Scientist: The target is the head-to-tail stopper from Mementomorivirus.

Its sequence is: MSAWSGTIAVEGRPTDDGRMLMPGRITWPDLPMPLREPDHGEEIGTVQTITREGDLLRATGTWNEAPEEIGLAINILGGESQFATDGAVMVVTGGRIAGVYTSENPAWPEARMDPTEPTT

The starting nanobody is: QVQLVESGGGLVQAGGSLRLSCAASGSIFIILFMGWYRQAPGKERELVAAINRGGNTNYADSVKGRFTISRDNAKNTVYLQMNSLKPEDTAVYYCNFDPVNPDGEYDIGGAYWGKGTPVTVSS

Backbone model:
Amino acid sequence: MSAWSGTIAVEGRPTDDGRMLMPGRITWPDLPMPLREPDHGEEIGTVQTITREGDLLRATGTWNEAPEEIGLAINILGGESQFATDGAVMVVTGGRIAGVYTSENPAWPEARMDPTEPTT
Amino acid sequence: QVQLVESGGGLVQAGGSLRLSCAASGSIFIILFMGWYRQAPGKERELVAAINRGGNTNYADSVKGRFTISRDNAKNTVYLQMNSLKPEDTAVYYCNFDPVNPDGEYDIGGAYWGKGTPVTVSS
Repeated sequence: MSAWSGTIAVEGRPTDDGRMLMPGRITWPDLPMPLREPDHGEEIGTVQTITREGDLLRATGTWNEAPEEIGLAINILGGESQFATDGAVMVVTGGRIAGVYTSENPAWPEARMDPTEPTT
Repeated sequence: QVQLVESGGGLVQAGGSLRLSCAASGSIFIILFMGWYRQAPGKERELVAAINRGGNTNYADSVKGRFTISRDNAKNTVYLQMNSLKPEDTAVYYCNFDPVNPDGEYDIGGAYWGKGTPVTVSS
């Protein structure tokens, strides 16, 4: 079992595919929750904390098997959306994280696991 | 699983028109957001036009007044009508969209991308 930390989302900045999370509006369930592989959805570890640090949603957890991908992504339940005032961006105005998974194509360059760090 | 198929690209003279289509297939309930992007050789991909679930649209400044995005929700299809084409519109055009399943779940940054349809505008 190994500890991980990283960024799972960046609020207030559009993804390269034109989506933006409205700052302060994304919530998450009682933790822990599974950390999963992409494509197959197999649980490979846990997400134990999520905190908001400026625009970043930061997370910590453990894994049982080291993932091949260090990118991180989220799945949202129950959110609503609308165009931003400039209209080029779809804004997710709320929602709850339903899943956290590794990804080879994360939505933000910051959305990735940190270099290996000790368990805290 | 969702697949996107673009069509309608090709070679056209400057001042001409093309209509791009992007059809989505698979188990899609609702399309939350659809967009057209383009990428010219050696350049970064850029958003061209977008339309949301409510039908609100937006356009890059470089195409305003010339391009029109529309959608057919019954067919899960988005269209891009491109008029008054210029050589600088030459690019591979990609569609993407963000489906929402019946429970309201969707992946952030997990939009589906088409394979692209090339557009060449000759002078």

Colleague: All structures and binding effects here come from computation rather than measurement.

Scientist: Is D103Y, numbering sequentially along each chain, a gain-of-affinity edit for the nanobody?

Colleague: Yes, predicted affinity improves. D103 in CDR3 only grazes target L77, whereas tyrosine rests against target H40, plausibly a good partner for an aromatic ring. Binder E105 also gains a hydrogen bond to that histidine. This mutant becomes the template, the design that further edits build on.

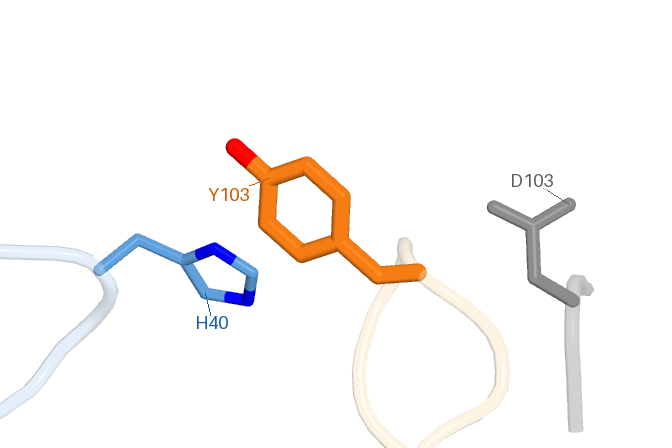
D103Y beside target H40, with the old binder laid onto the new pose, the old side chain gray, the new one orange and target residues blue. Throughout, dashed lines are the polar contacts of just the one model drawn; the discussion ignores those that don't recur across predictions.

Scientist: Would I108L likely compromise the binder's hold on the target?

Colleague: Yes, the predicted hold weakens. I108 in CDR3 pairs its backbone with target I74 and nestles among target L21, I74, I76 and W108. Leucine yields no reliable pose, so I can only infer that this strand-like pairing prefers a side chain branched close to the backbone.

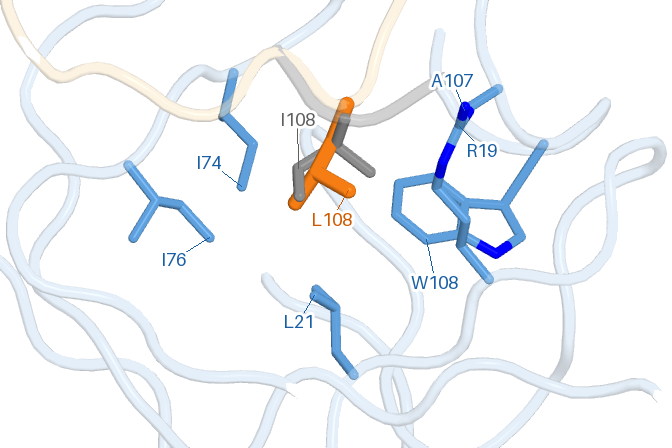
I108L among target L21, I74, I76 and W108.

Scientist: If Y106W+I108V were adopted, would it be worth keeping for binding?

Colleague: Yes, computed binding improves with it. In CDR3, Y106 touches target I76 and M90, while the larger tryptophan reaches target R19, L21, I76 and V92. Valine gives up target L21 but keeps isoleucine's branching, and both backbone pairings survive. Broader nonpolar coverage may explain the gain, though neither edit is tested alone. Both enter the template.

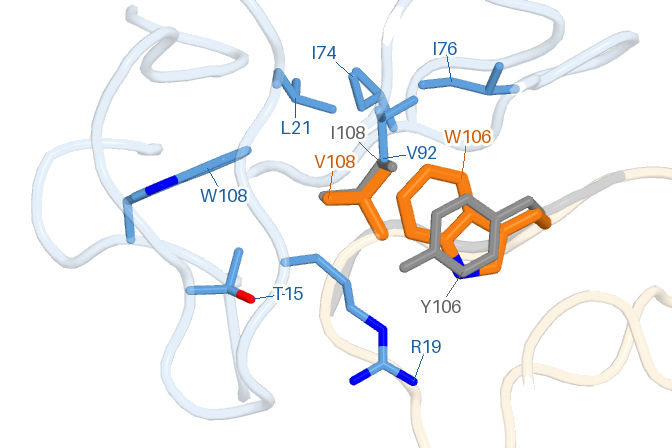
Y106W+I108V with target R19, L21, I74, I76, V92 and W108.

Scientist: Does I51F+N58E give better affinity than the template has?

Colleague: No, far poorer predicted affinity. In CDR2, I51 hardly meets target F83, while N58 lies against it and hydrogen-bonds to its backbone. The mutant cannot be placed with confidence, so contacts cannot tell us whether the added bulk or the charge is responsible.

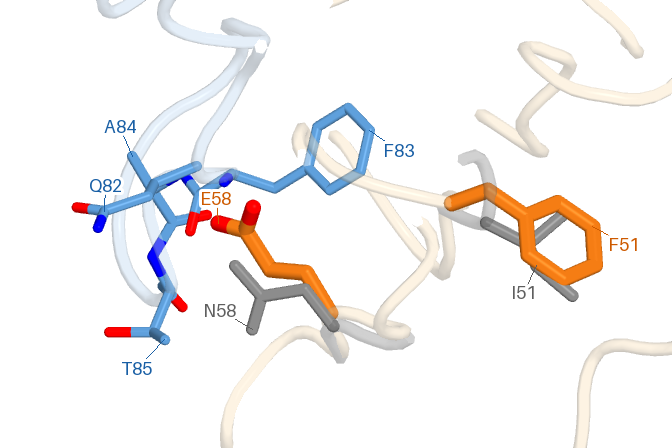
I51F+N58E laid onto the template's pose, near target Q82, F83, A84 and T85.

Scientist: Is D107R a gain-of-affinity edit?

Colleague: No, modelled affinity is essentially unchanged. D107 in CDR3 hydrogen-bonds to target N75 but sits near the like charge of target D39. Arginine forms a salt bridge with that aspartate and merely leans on the asparagine. The trade may simply even out, and the template keeps D107.

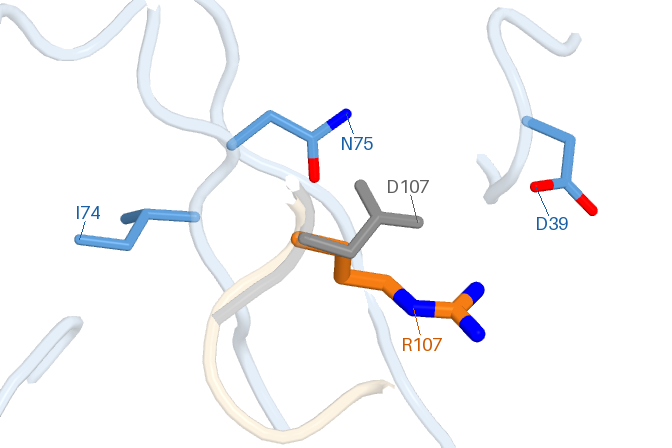
D107R with target D39, I74 and N75.

Scientist: Would G35R+N58Y likely loosen the hold?

Colleague: Unlikely; the predicted hold stays about the same. G35 in CDR1 scarcely reaches target M90, while arginine forms a salt bridge with target D17 but approaches the positive target R19. Tyrosine at binder position 58 spreads over target F83, G87 and A88, losing the hydrogen bond to the target backbone. Gains and costs seem to cancel, and neither edit is kept.

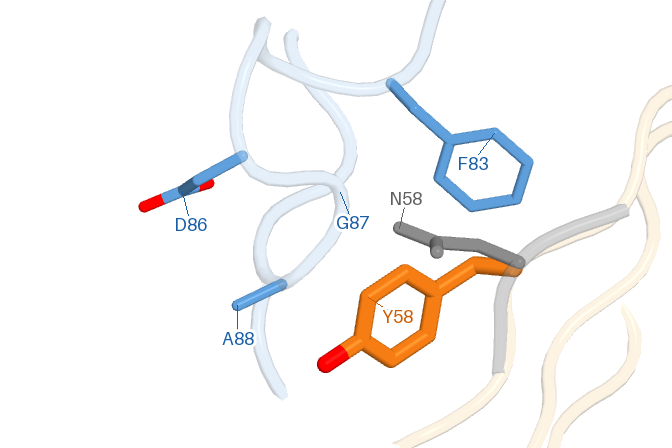
N58Y near target F83, G87 and A88, with the old binder laid onto the new pose.

Scientist: Would N56I+G104I be worth keeping for binding purposes?

Colleague: No, predicted binding declines sharply. N56 in CDR2 only brushes target F83, as G104 in CDR3 does target I76 and L77. No dependable pose emerges. Glycine may allow a loop shape that isoleucine resists, but the two effects cannot be separated.

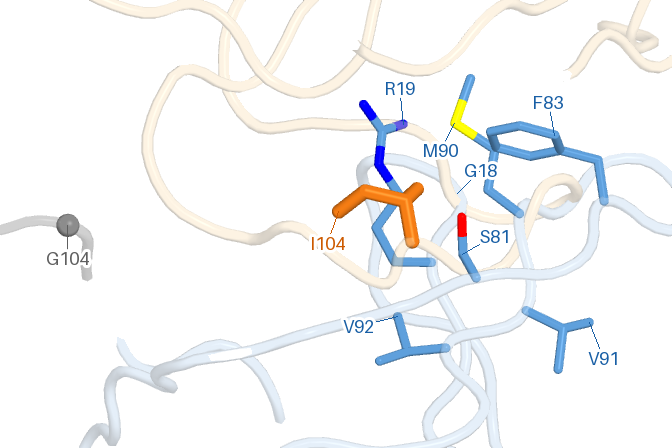
G104I laid onto the template's pose, with target R19, S81, F83, M90 and V92.

Scientist: Does E105G give this binder better affinity than the template?

Colleague: No, poorer computed affinity. E105 in CDR3 hydrogen-bonds to target H40 and N75 and also lies against target L77 and A98. Glycine leaves only glancing contacts, and the pose shifts, suggesting that the glutamate helps anchor the loop.

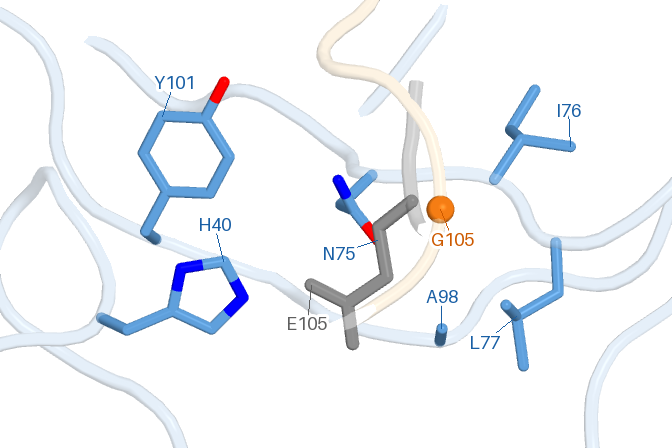
E105G with target H40, N75, L77 and A98.

Scientist: Does G104W+G110Y bring a gain in affinity?

Colleague: No, it greatly reduces predicted affinity. Both glycines are in CDR3, where G104 skims target I76 and L77 and the backbone of G110 hydrogen-bonds to target D17. The mutant's placement is too uncertain to show new contacts. Large rings may crowd the loop or restrict its bending, and either edit could be responsible.

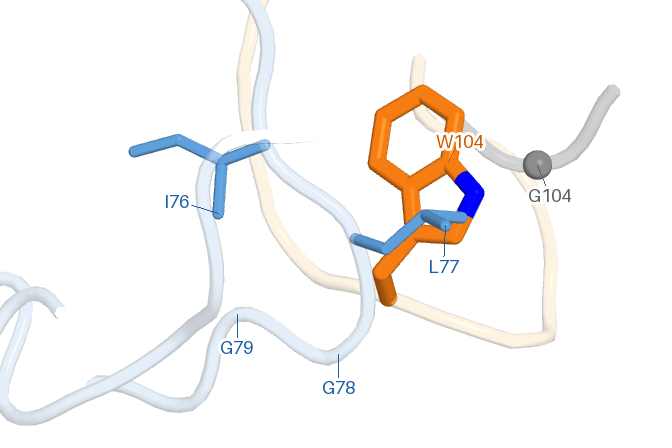
G104W laid onto the template's pose, with target I76, L77, G78 and G79.

Scientist: Would N56F+A111H likely compromise the hold on the target?

Colleague: Yes, the hold is expected to weaken. Phenylalanine turns binder position 56's slight touch on target F83 into closer packing. In CDR3, histidine still contacts target D17, with a new hydrogen bond replacing the one from alanine's backbone. The pose moves, but these contacts do not explain the decline.

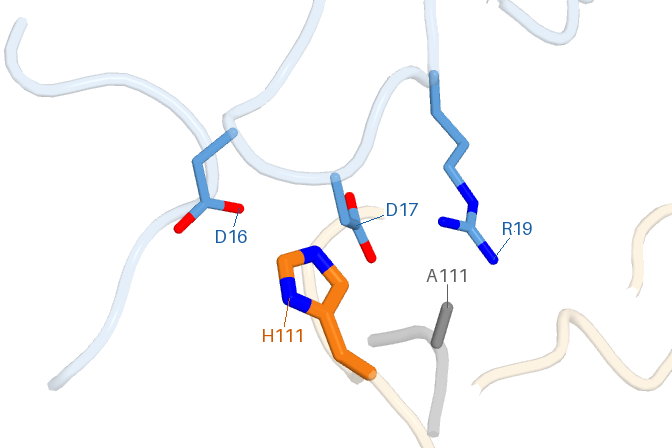
A111H with target D16, D17 and R19.

Scientist: If L32F were adopted, would it be worth keeping?

Colleague: Yes, predicted binding improves greatly. L32 in CDR1 only just reaches target G79, whereas phenylalanine settles against target G79, M90 and V92. Glycine leaves the target backbone exposed beside two nonpolar side chains, a surface that probably suits a broad, flat ring. Binder F33 also picks up contact with target R19, and binder N56 with target F83. L32F joins the template.

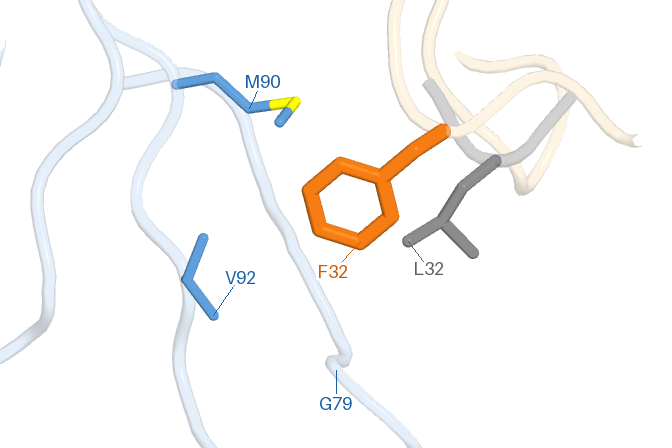
L32F with target G79, M90 and V92.

Scientist: Does N52S give better affinity than this template has?

Colleague: No, much poorer modelled affinity. N52 in CDR2 hydrogen-bonds to target S81 and rests on target F83. Serine is also polar but presumably too short, and it keeps no lasting contact with the target. Binder F32 also loses target V92, and binder N56 loses target F83.

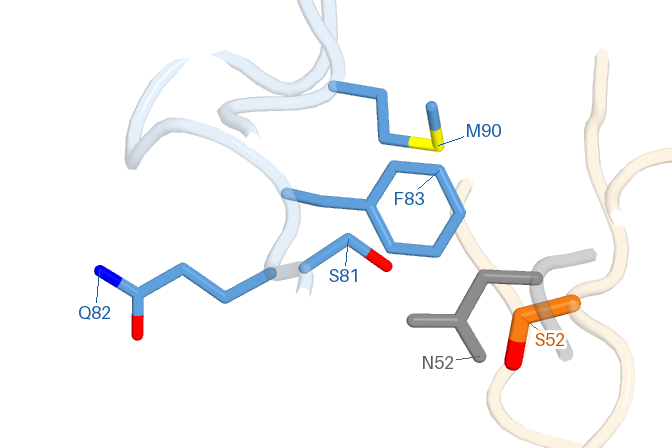
N52S with target S81, Q82, F83 and M90.

Scientist: Is A50S a gain-of-affinity edit?

Colleague: No, computed affinity falls steeply. A50 in CDR2 sits against target F83, and so does serine, but binder N52 loses its hydrogen bond to target S81. A hydroxyl may be costly to bury against that nonpolar ring, or it may unsettle the nearby asparagine.

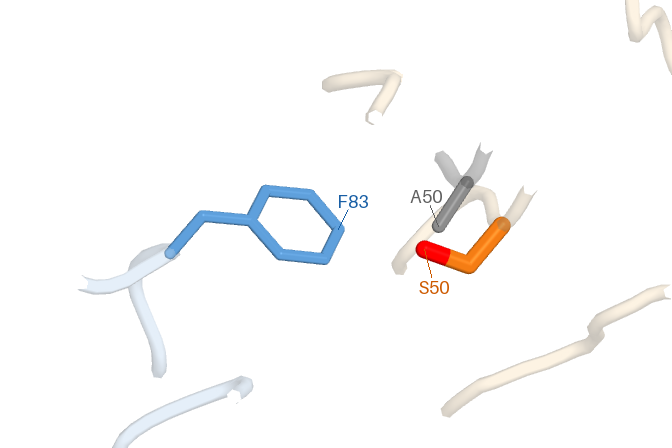
A50S beside target F83.

Scientist: Would G104I+V108I likely weaken the binder's hold?

Colleague: Yes, the predicted hold is far weaker. In the template, G104 lightly meets target I76, L77 and G78, while V108 pairs with the backbone of target I74 and fits against target I76 and W108. The mutant has no trustworthy pose. Since the starting binder accommodates I108, and all three mutants replacing G104 fare badly, suspicion falls on losing the glycine, though that edit is never isolated.

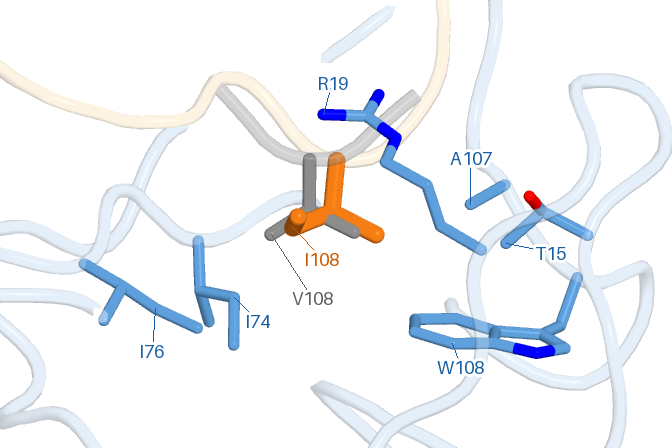
V108I with target T15, R19, I74, I76 and W108.

Scientist: Would N58R+E105S be worth adopting for binding?

Colleague: No, predicted binding drops a long way. Binder N58 lies on target F83 and now hydrogen-bonds to the backbone of target G87, while binder E105 bonds to target H40 and N75. Serine may be too short to span those two, and arginine may fit poorly in CDR2, but without a credible pose neither can be singled out.

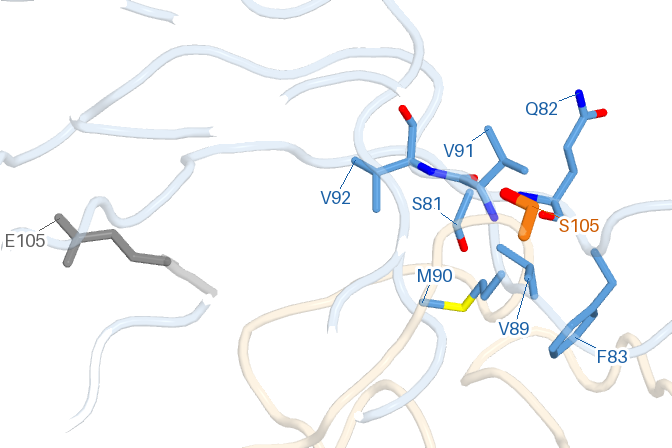
E105S laid onto the template's pose, with target S81, F83, M90 and V92.

Scientist: Does F32Y give this binder better affinity than the template has?

Colleague: No, far poorer computed affinity. Of the ring's three target partners, G79, M90 and V92, tyrosine keeps only M90, and binder N52 again loses its bond to target S81. The extra hydroxyl probably stops the ring from seating on this nonpolar patch.

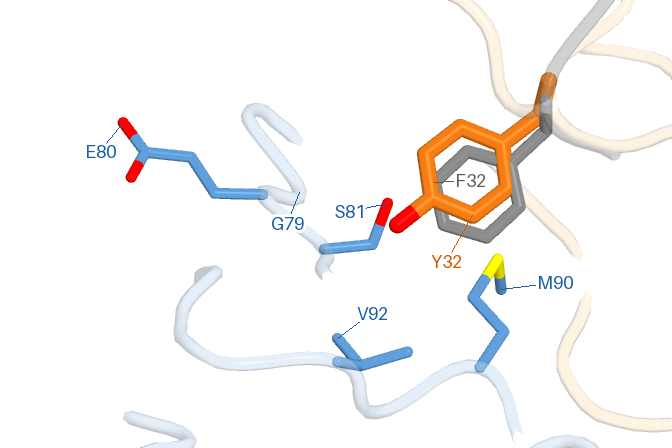
F32Y with target G79, S81, M90 and V92.

Scientist: Which design comes out best overall?

Colleague: The one carrying L32F+D103Y+Y106W+I108V. It is predicted to bind far better than the starting nanobody, with a confidently modelled interface.

Its sequence is: QVQLVESGGGLVQAGGSLRLSCAASGSIFIIFFMGWYRQAPGKERELVAAINRGGNTNYADSVKGRFTISRDNAKNTVYLQMNSLKPEDTAVYYCNFDPVNPYGEWDVGGAYWGKGTPVTVSS

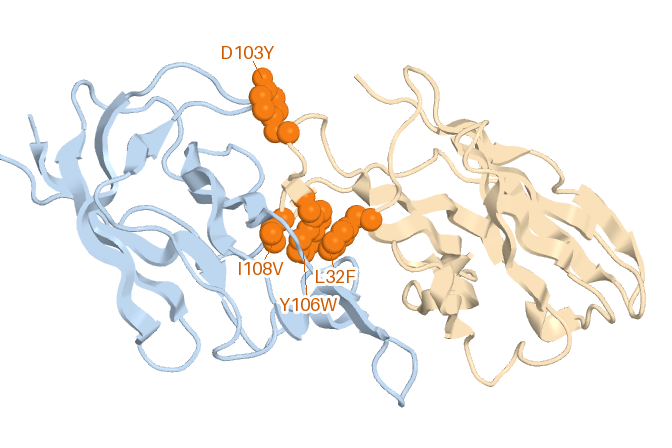
The whole final complex, with the target pale blue, the binder pale orange and the side chains that differ from the start as orange spheres.

Scientist: So what does this target want from a binder?

Colleague: The predictions favor a CDR3 that pairs its backbone with target I74 and I76 and covers the nonpolar surface beside them, best with tryptophan at 106 and valine at 108 together. They also favor tyrosine at binder 103 against target H40, and glutamate at binder 105 bonding to target H40 and N75. Binder 107 accepts either aspartate or arginine. In CDR1, phenylalanine at 32 suits the patch of target G79, M90 and V92. In CDR2, a small nonpolar alanine at 50 meets target F83, and asparagine at 52 reaches target S81.

On the binder, the predictions argue against adding a hydroxyl at 32 or 50, shortening 52 or 105, and placing leucine at 108. Glycine at 104 is probably best left alone, although that evidence comes only from paired edits.